How does a binder cover a greasy, mostly helical surface while also accommodating the charged and polar groups scattered around it? That is the problem this site on a WHG domain-containing protein poses for a 125-residue nanobody. All structures and binding effects here are computed, and would need testing by experiment.

Target: MAAVNARSVAKALNCSTQPIFSYFSGMDDLKNALDQKAHDVFEQTVSEEAKDCPALEGSSNAYVRFATEQPRLFAHMFLREDGGMQSFGSELAREPMITAEASEKGLDSEKAKRVCEDVMLYAHGLAAMQATGRTNFTQPQIAQRVHEMHEMLLKK

Starting nanobody: QVQLQESGGGLVQAGGSLRLSCAASGRTSNIGLMGWFRKAPGKEREFVAAIILSKDKPYYADSVKGRFAFSRDNAKNTVYLQMNSLKPEDTAVYYCVAAPSLFALFFGGLLRVYWGQGTQVTVSS

Computed backbone of the complex, before any changes:
């Protein structure tokens, strides 16, 4: 059971100047505010990290960086019992990434799909390990690991 | 926070052309990807085309490659989809999409992905 309370939401939002209870109409409103904050932080991280990389690797590196730097927000967004990562398997959400990979690497659609899925699965494993403190890789080490896995998958 | 408005749909005969527009307004500074999806009756939504803004290179679904062309006007926060050699199977509601990145769309369950209300394209035989 994921427990969220008004005190923890106010801390995550860094908003001490407003009466948090008069602004929110219950725990659902508080959870929505936390989701918005998590999305804002993640969007900034992704924008900066993915700018100059191949689309698949840049996105993967940003995902792991977010998990490393914001482990609680990462868990809130991506490690939910209610299936918060539902789109990881969604065919619709994957099509633009697969199309970009196929174009960038000259692959047929089925090969590009397998490569994208496996790289993102690998990146999720790295992210989970970083967020829980089980590994402590630097961002350059993450980028190199993602790159090496990507290259291995392209050779098959 | 981001609003997308599609226009340019309509009725056209097979072999004809249409140009769709999608204007973005609101908090657009964090958008890194814009694109198009379509939904035909009885079918799942289908990817059509997208551009990763930092790379300035569009990507197309196989079903439209060579027939559709994506372009943009950064001054107007607007993207365009030129649709040529239209076929009856292109009939669908076309939705504009915007996201912070291609990654955000891929993990879209909790990530901010913005959708337009759609514009109908009908291609008659």
């Amino acid at each position: 059971m994921a427990a969220v309370n008004a005190r923890s939401v106010a801390k995550a939002l860094n908003c001490s100047t407003q009466p948090i209870f008069s602004y929110f109409s219950g725990m659902d409103d508080l959870k929505n505010a936390l989701d918005q904050k998590a999305h804002d932080v993640f969007e900034q991280t992704v924008s900066e990290e993915a700018k100059d990389c191949p689309a698949l690797e840049g996105s993967s590196n940003a995902y792991v960086r977010f998990a490393t730097e914001q482990p609680r927000l990462f868990a809130h967004m991506f490690l939910r019992e209610d299936g918060g990562m539902q789109s990881f398997g969604s065919e619709l959400a994957r099509e633009p990434m697969i199309t970009a990979e196929a174009s960038e690497k000259g692959l047929d659609s089925e090969k590009a799909k397998r490569v994208c899925e496996d790289v993102m699965l690998y990146a999720h494993g790295l992210a989970a390990m970083q967020a829980t403190g089980r590994t402590n890789f630097t961002q350059p080490q993450i980028a190199q690991r993602v790159h090496e896995m990507h290259e291995m998958l392209l050779k098959k | 926070q981001v609003q997308l408005q599609e226009s340019g749909g309509g009725l056209v005969q097979a072999g004809g052309s249409l140009r769709l527009s999608c204007a973005a307004s609101g908090r657009t500074s964090n958008i890194g990807l814009m694109g198009w999806f379509r939904k035909a009756p009885g079918k799942e939504r289908e990817f059509v085309a997208a551009i990763i803004l930092s790379k300035d290179k569009p990507y197309y679904a196989d079903s439209v490659k060579g027939r559709f062309a994506f372009s943009r006007d950064n001054a107007k926060n607007t993207v365009y989809l030129q649709m040529n050699s239209l076929k009856p199977e292109d009939t669908a509601v076309y939705y504009c999409v915007a996201a912070p990145s291609l990654f955000a769309l891929f993990f879209g369950g909790l990530l901010r992905v913005y959708w337009g209300q759609g514009t109908q394209v009908t291609v008659s035989s």

Numbering is sequential along each chain rather than by an antibody scheme. Mutations are always in the binder, and each trial modifies the working design, the best so far.

Q: F103R+F107I: keep or toss?

A: Toss; predicted binding worsens. Both CDR3 phenylalanines originally lie against target Y63 and M120, among other residues. The variant cannot be placed reliably, perhaps because it trades aromatic packing for a charge and a smaller side chain.

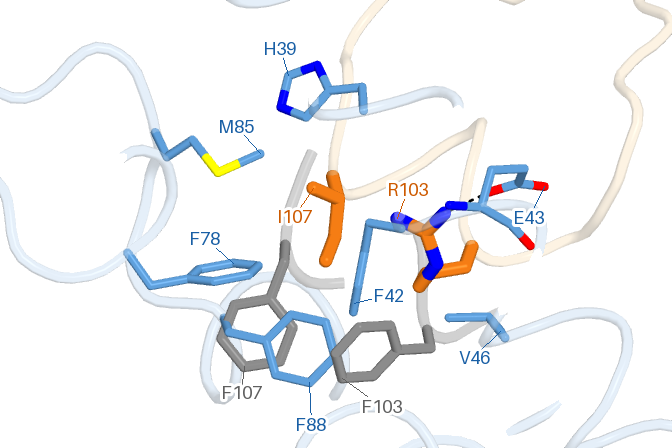
F103R+F107I near target F42, M85 and F88, with old side chains gray, new ones orange and target residues blue. Dashes in these pictures mark polar contacts in a single prediction; the text goes by what most predictions agree on, which may be fewer bonds.

Q: Were the binder to carry L110E+L111R, how would it fare?

A: Likely worse than the working design. These CDR3 leucines together cover target H39, F42, M77 and R80. No dependable pose emerges with both charged, and neither mutation can be blamed alone.

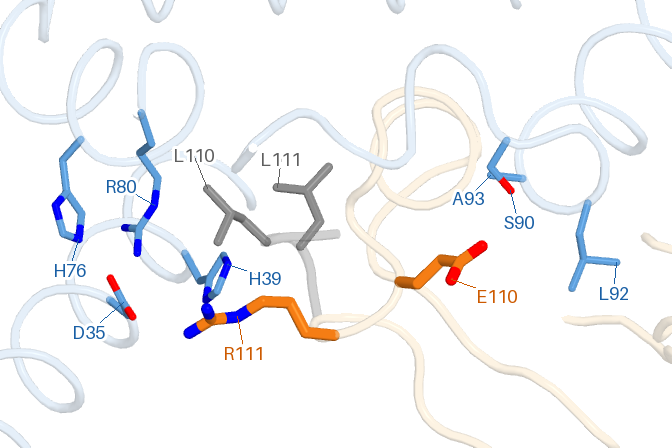
L110E+L111R overlaid on the earlier pose, near target H39, R80 and A93.

Q: Is the Y59K variant a stronger or weaker binder?

A: Weaker, by prediction. In CDR2, Y59 rests on target T99, A100 and S103 and hydrogen-bonds to E104. Lysine might seem a good partner for that glutamate, but the pose becomes uncertain, suggesting that the ring matters.

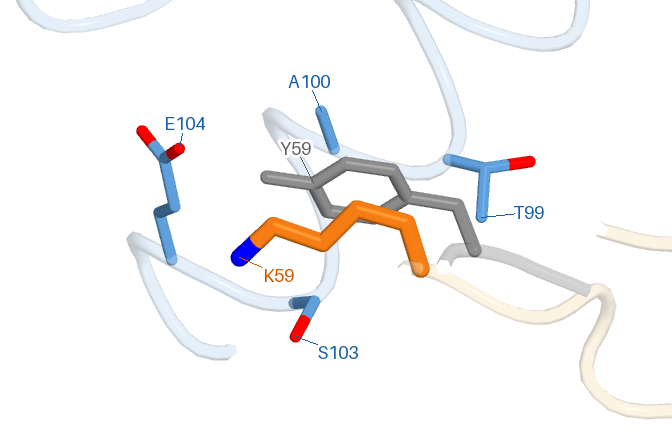
Y59K beside target T99, A100, S103 and E104.

Q: Does N30Q+L102M+F103V+F107S improve binding, or is it a liability?

A: It's a predicted liability. Binder N30 has no steady contact, while L102 touches target P96 and M97. Removing both phenylalanine rings plausibly costs hydrophobic packing, though there is no trustworthy structure to show it.

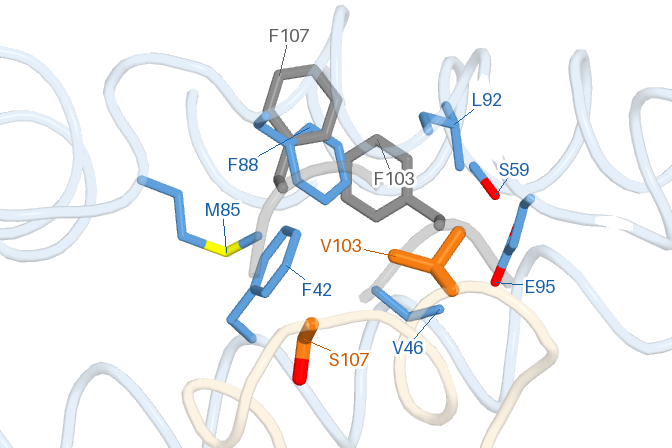
F103V+F107S near target F42, S59, M85 and F88.

Q: Would the L110S+L111R variant bind less well than the working design?

A: Yes, it is expected to bind less well, and its placement is unresolved. Small, polar serine does not rescue the pairing with R111. Losing L110's contact with target M77 and R80 may be the cost, but that change is not isolated.

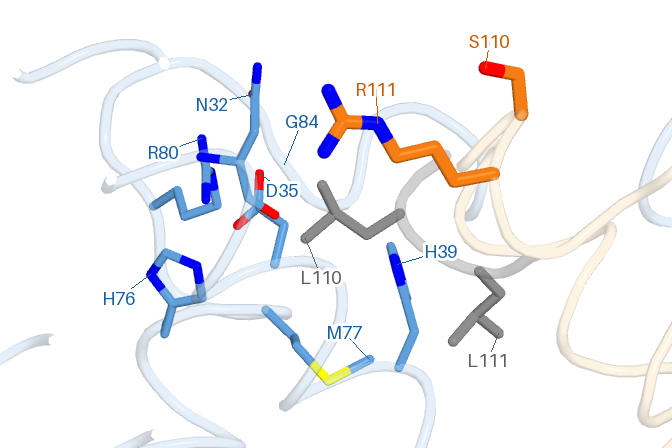
L110S+L111R overlaid on the earlier pose, near target H39, M77 and R80.

Q: Could you please tell me whether P100Y+F106P+G109Q+R112W loses or gains affinity?

A: It loses predicted affinity, with no clear pose. Binder F106 normally nestles against target R94, M97 and M120, and the G109 backbone bonds to target S87. Removing that ring, moving a proline and replacing a glycine could disturb both packing and loop shape.

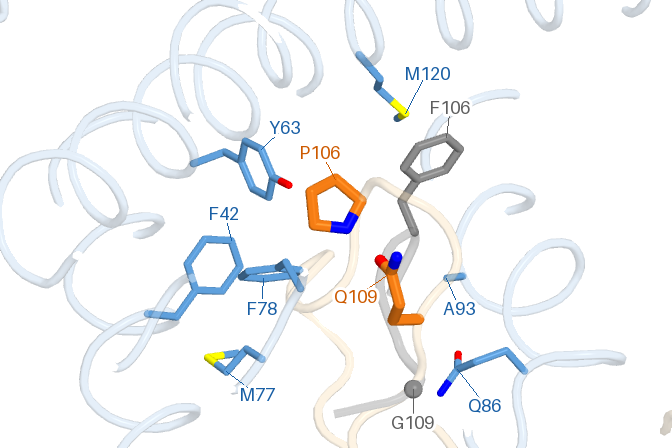
F106P+G109Q near target Y63, Q86 and M120.

Q: R112Y: keep or toss?

A: Keep; modelled binding improves. This CDR3 position gives up a hydrogen bond to target Q36, retains H39 and adds M77, both plausible partners for an aromatic ring. Elsewhere, binder F106 gains target L56, while binder L110 trades H39 and M77 for A93. Y112 joins the working design.

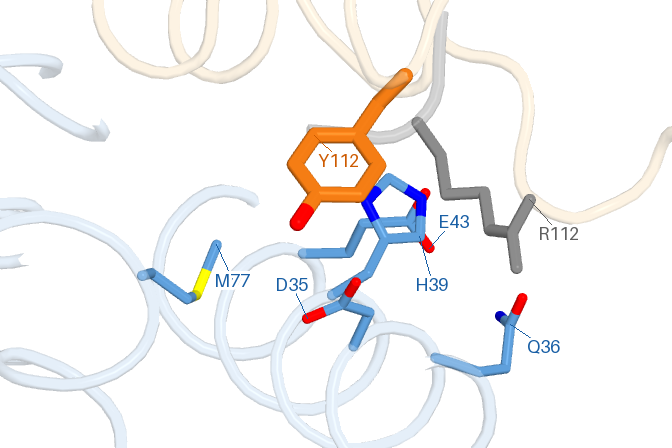
R112Y beside target Q36, H39 and M77.

Q: How would the binder fare with N30K+A104L?

A: Likely better, and both mutations carry forward. Position 30 in CDR1 only grazes target E43 before and after. In CDR3, A104 hardly reaches target F42, whereas leucine lies against H39 and F42. Filling that space is the likelier explanation, although the mutations are not tested separately.

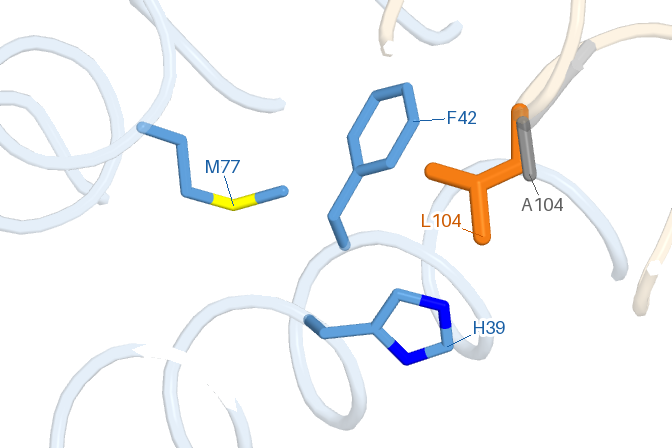
A104L beside target H39, F42 and M77.

Q: Is Y59G+G108H stronger or weaker than the working design?

A: Far weaker, as computed. Glycine strips away the tyrosine's packing along target T99, A100 and S103. Binder H108 reaches target F78, but the pose shifts and framework F47 loses target P96 and T99. This fits the idea that Y59 steadies this side of the interface.

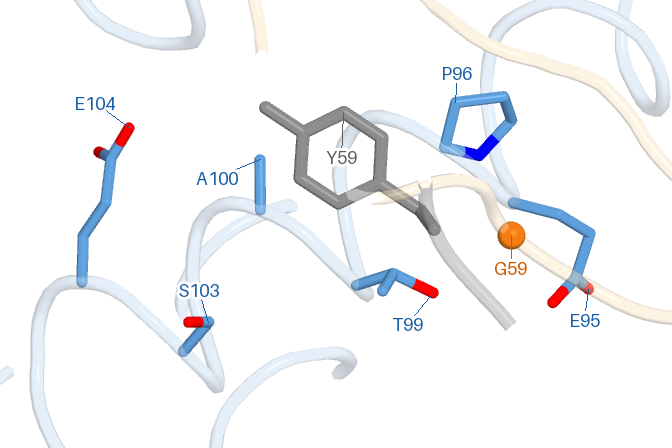
Y59G near target P96, T99, A100 and S103.

Q: Does R27E+L102Y help binding, or is it a liability?

A: It's a large predicted liability, and no reliable pose is found. Binder R27 skims target Q36 and D40, so glutamate might be repelled by the aspartate. Tyrosine may also be too bulky where binder L102 meets target P96 and M97.

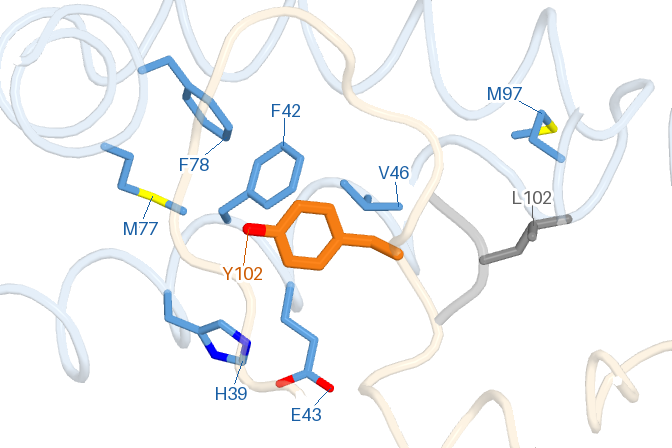
L102Y overlaid on the earlier pose, near target F42, V46 and M97.

Q: Would P100G+F103T+F106W+L111K bind less well?

A: No, it is predicted to bind better, and all four enter the working design. Binder T103 keeps the phenylalanine's current contacts with target V46 and S59, adds F42 and hydrogen-bonds to S59. G100 gives up packing on target H39 and E43, but neighbouring S101 now bonds to E43, perhaps through added loop freedom.

Binder W106 retains most of its partners but loses target L56, and position 111 exchanges contact with target Q86 for a positive charge near R80. The new hydrogen bonds may outweigh these changes.

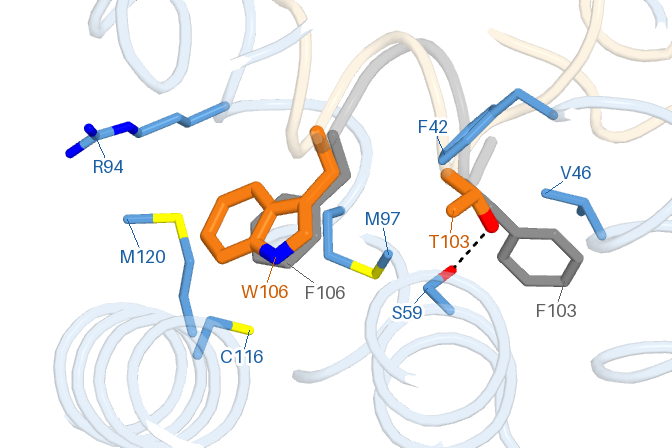
F103T+F106W near target V46, S59, R94 and M120.

Q: Would you kindly say whether L102M loses or gains affinity?

A: Neither, by prediction, so L102 stays. Methionine keeps target P96 and M97 and also reaches A100, without evident benefit. Either flexible hydrophobic side chain appears to suit this spot.

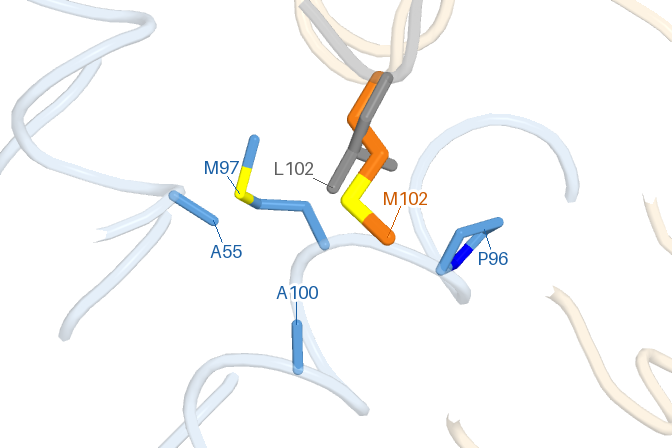
L102M beside target P96, M97 and A100.

Q: G100K+S101D+L104Q+F107L: keep or toss?

A: Toss; computed binding worsens greatly and the pose is uncertain. Aspartate puts a negative charge where binder S101 bonds to target E43, and glutamine puts a polar group where binder L104 meets target F42 and F78. Leucine removes the F107 ring from among target Y63, F78, M120 and A123. Any of these could contribute.

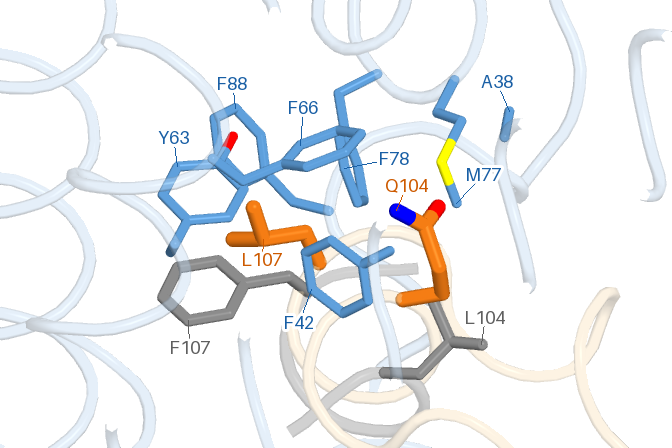
L104Q+F107L overlaid on the earlier pose, near target F42, Y63 and F78.

Q: Were the binder to carry T103R, how would it fare?

A: Likely far worse. Arginine reaches target E49 and bonds to the V46 backbone, but loses F42 and the hydrogen bond to S59. Binder S101 also loses a bond to target E43. A long, charged side chain seems a poor fit here despite its new contacts.

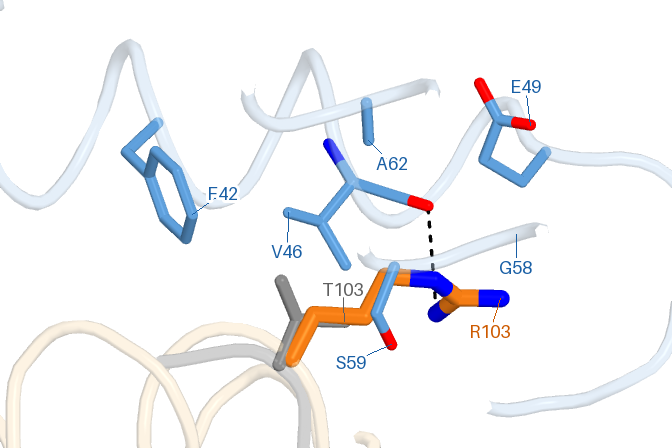
T103R among target F42, V46, E49 and S59.

Q: Is W106F+K111R a stronger or weaker binder?

A: Far stronger, by prediction, and both are kept. Restored F106 regains target L56 and makes a backbone hydrogen bond to S87, suggesting that the smaller ring seats better. Binder R111 remains near the like charge of target R80 but now packs against it, as arginines can. Binder K55 also recovers a bond to the target C53 backbone. The credit cannot be divided between the two mutations.

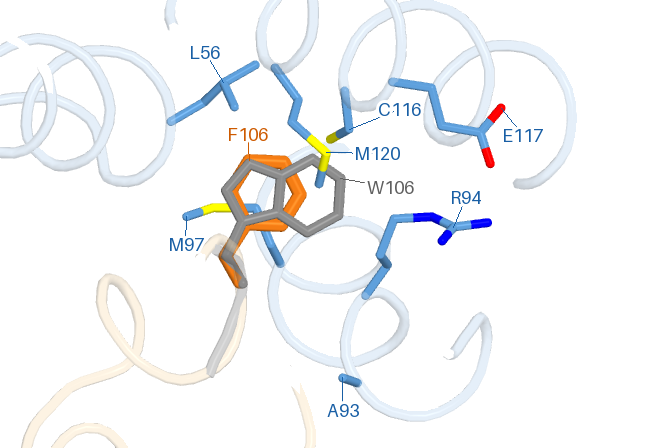
W106F among target L56, R94, M97 and M120.

The best design carries N30K+P100G+F103T+A104L+L111R+R112Y and is predicted to bind far better than the start.

Final nanobody: QVQLQESGGGLVQAGGSLRLSCAASGRTSKIGLMGWFRKAPGKEREFVAAIILSKDKPYYADSVKGRFAFSRDNAKNTVYLQMNSLKPEDTAVYYCVAAGSLTLLFFGGLRYVYWGQGTQVTVSS

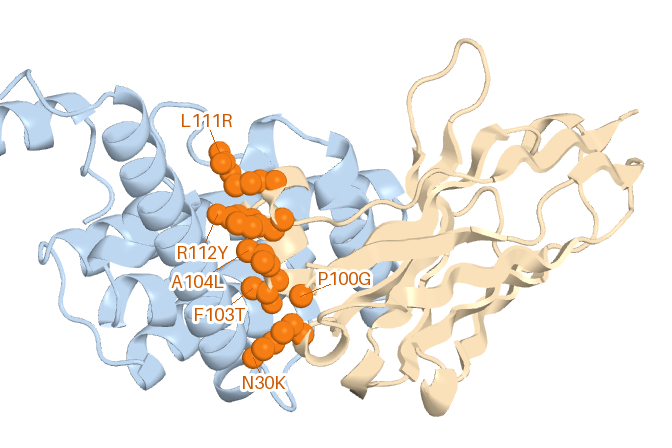
The final complex, with the target pale blue, the binder pale orange and side chains that differ from the start as orange spheres.

The predictions favor a largely hydrophobic CDR3 with a few well-placed hydroxyls. They prefer phenylalanine at binder 106, against target L56, M97 and M120, and at 107, against target Y63 and M120, although neither position is changed alone. Leucine or methionine suits 102, leucine at 104 covers target H39 and F42, and tyrosine at 112 covers target H39 and M77. Small polar S101 and T103 bond to target E43 and S59, while arginine is accommodated at 111. Outside CDR3, binder Y59 and F47 lie along the target helix bearing T99.

The predictions argue against replacing Y59 or putting arginine at 103. Less certainly, since the evidence comes from combined mutations, they disfavor losing the rings at 106 and 107, tyrosine at 102, an acid at 101, and polar replacements for L104 or L110.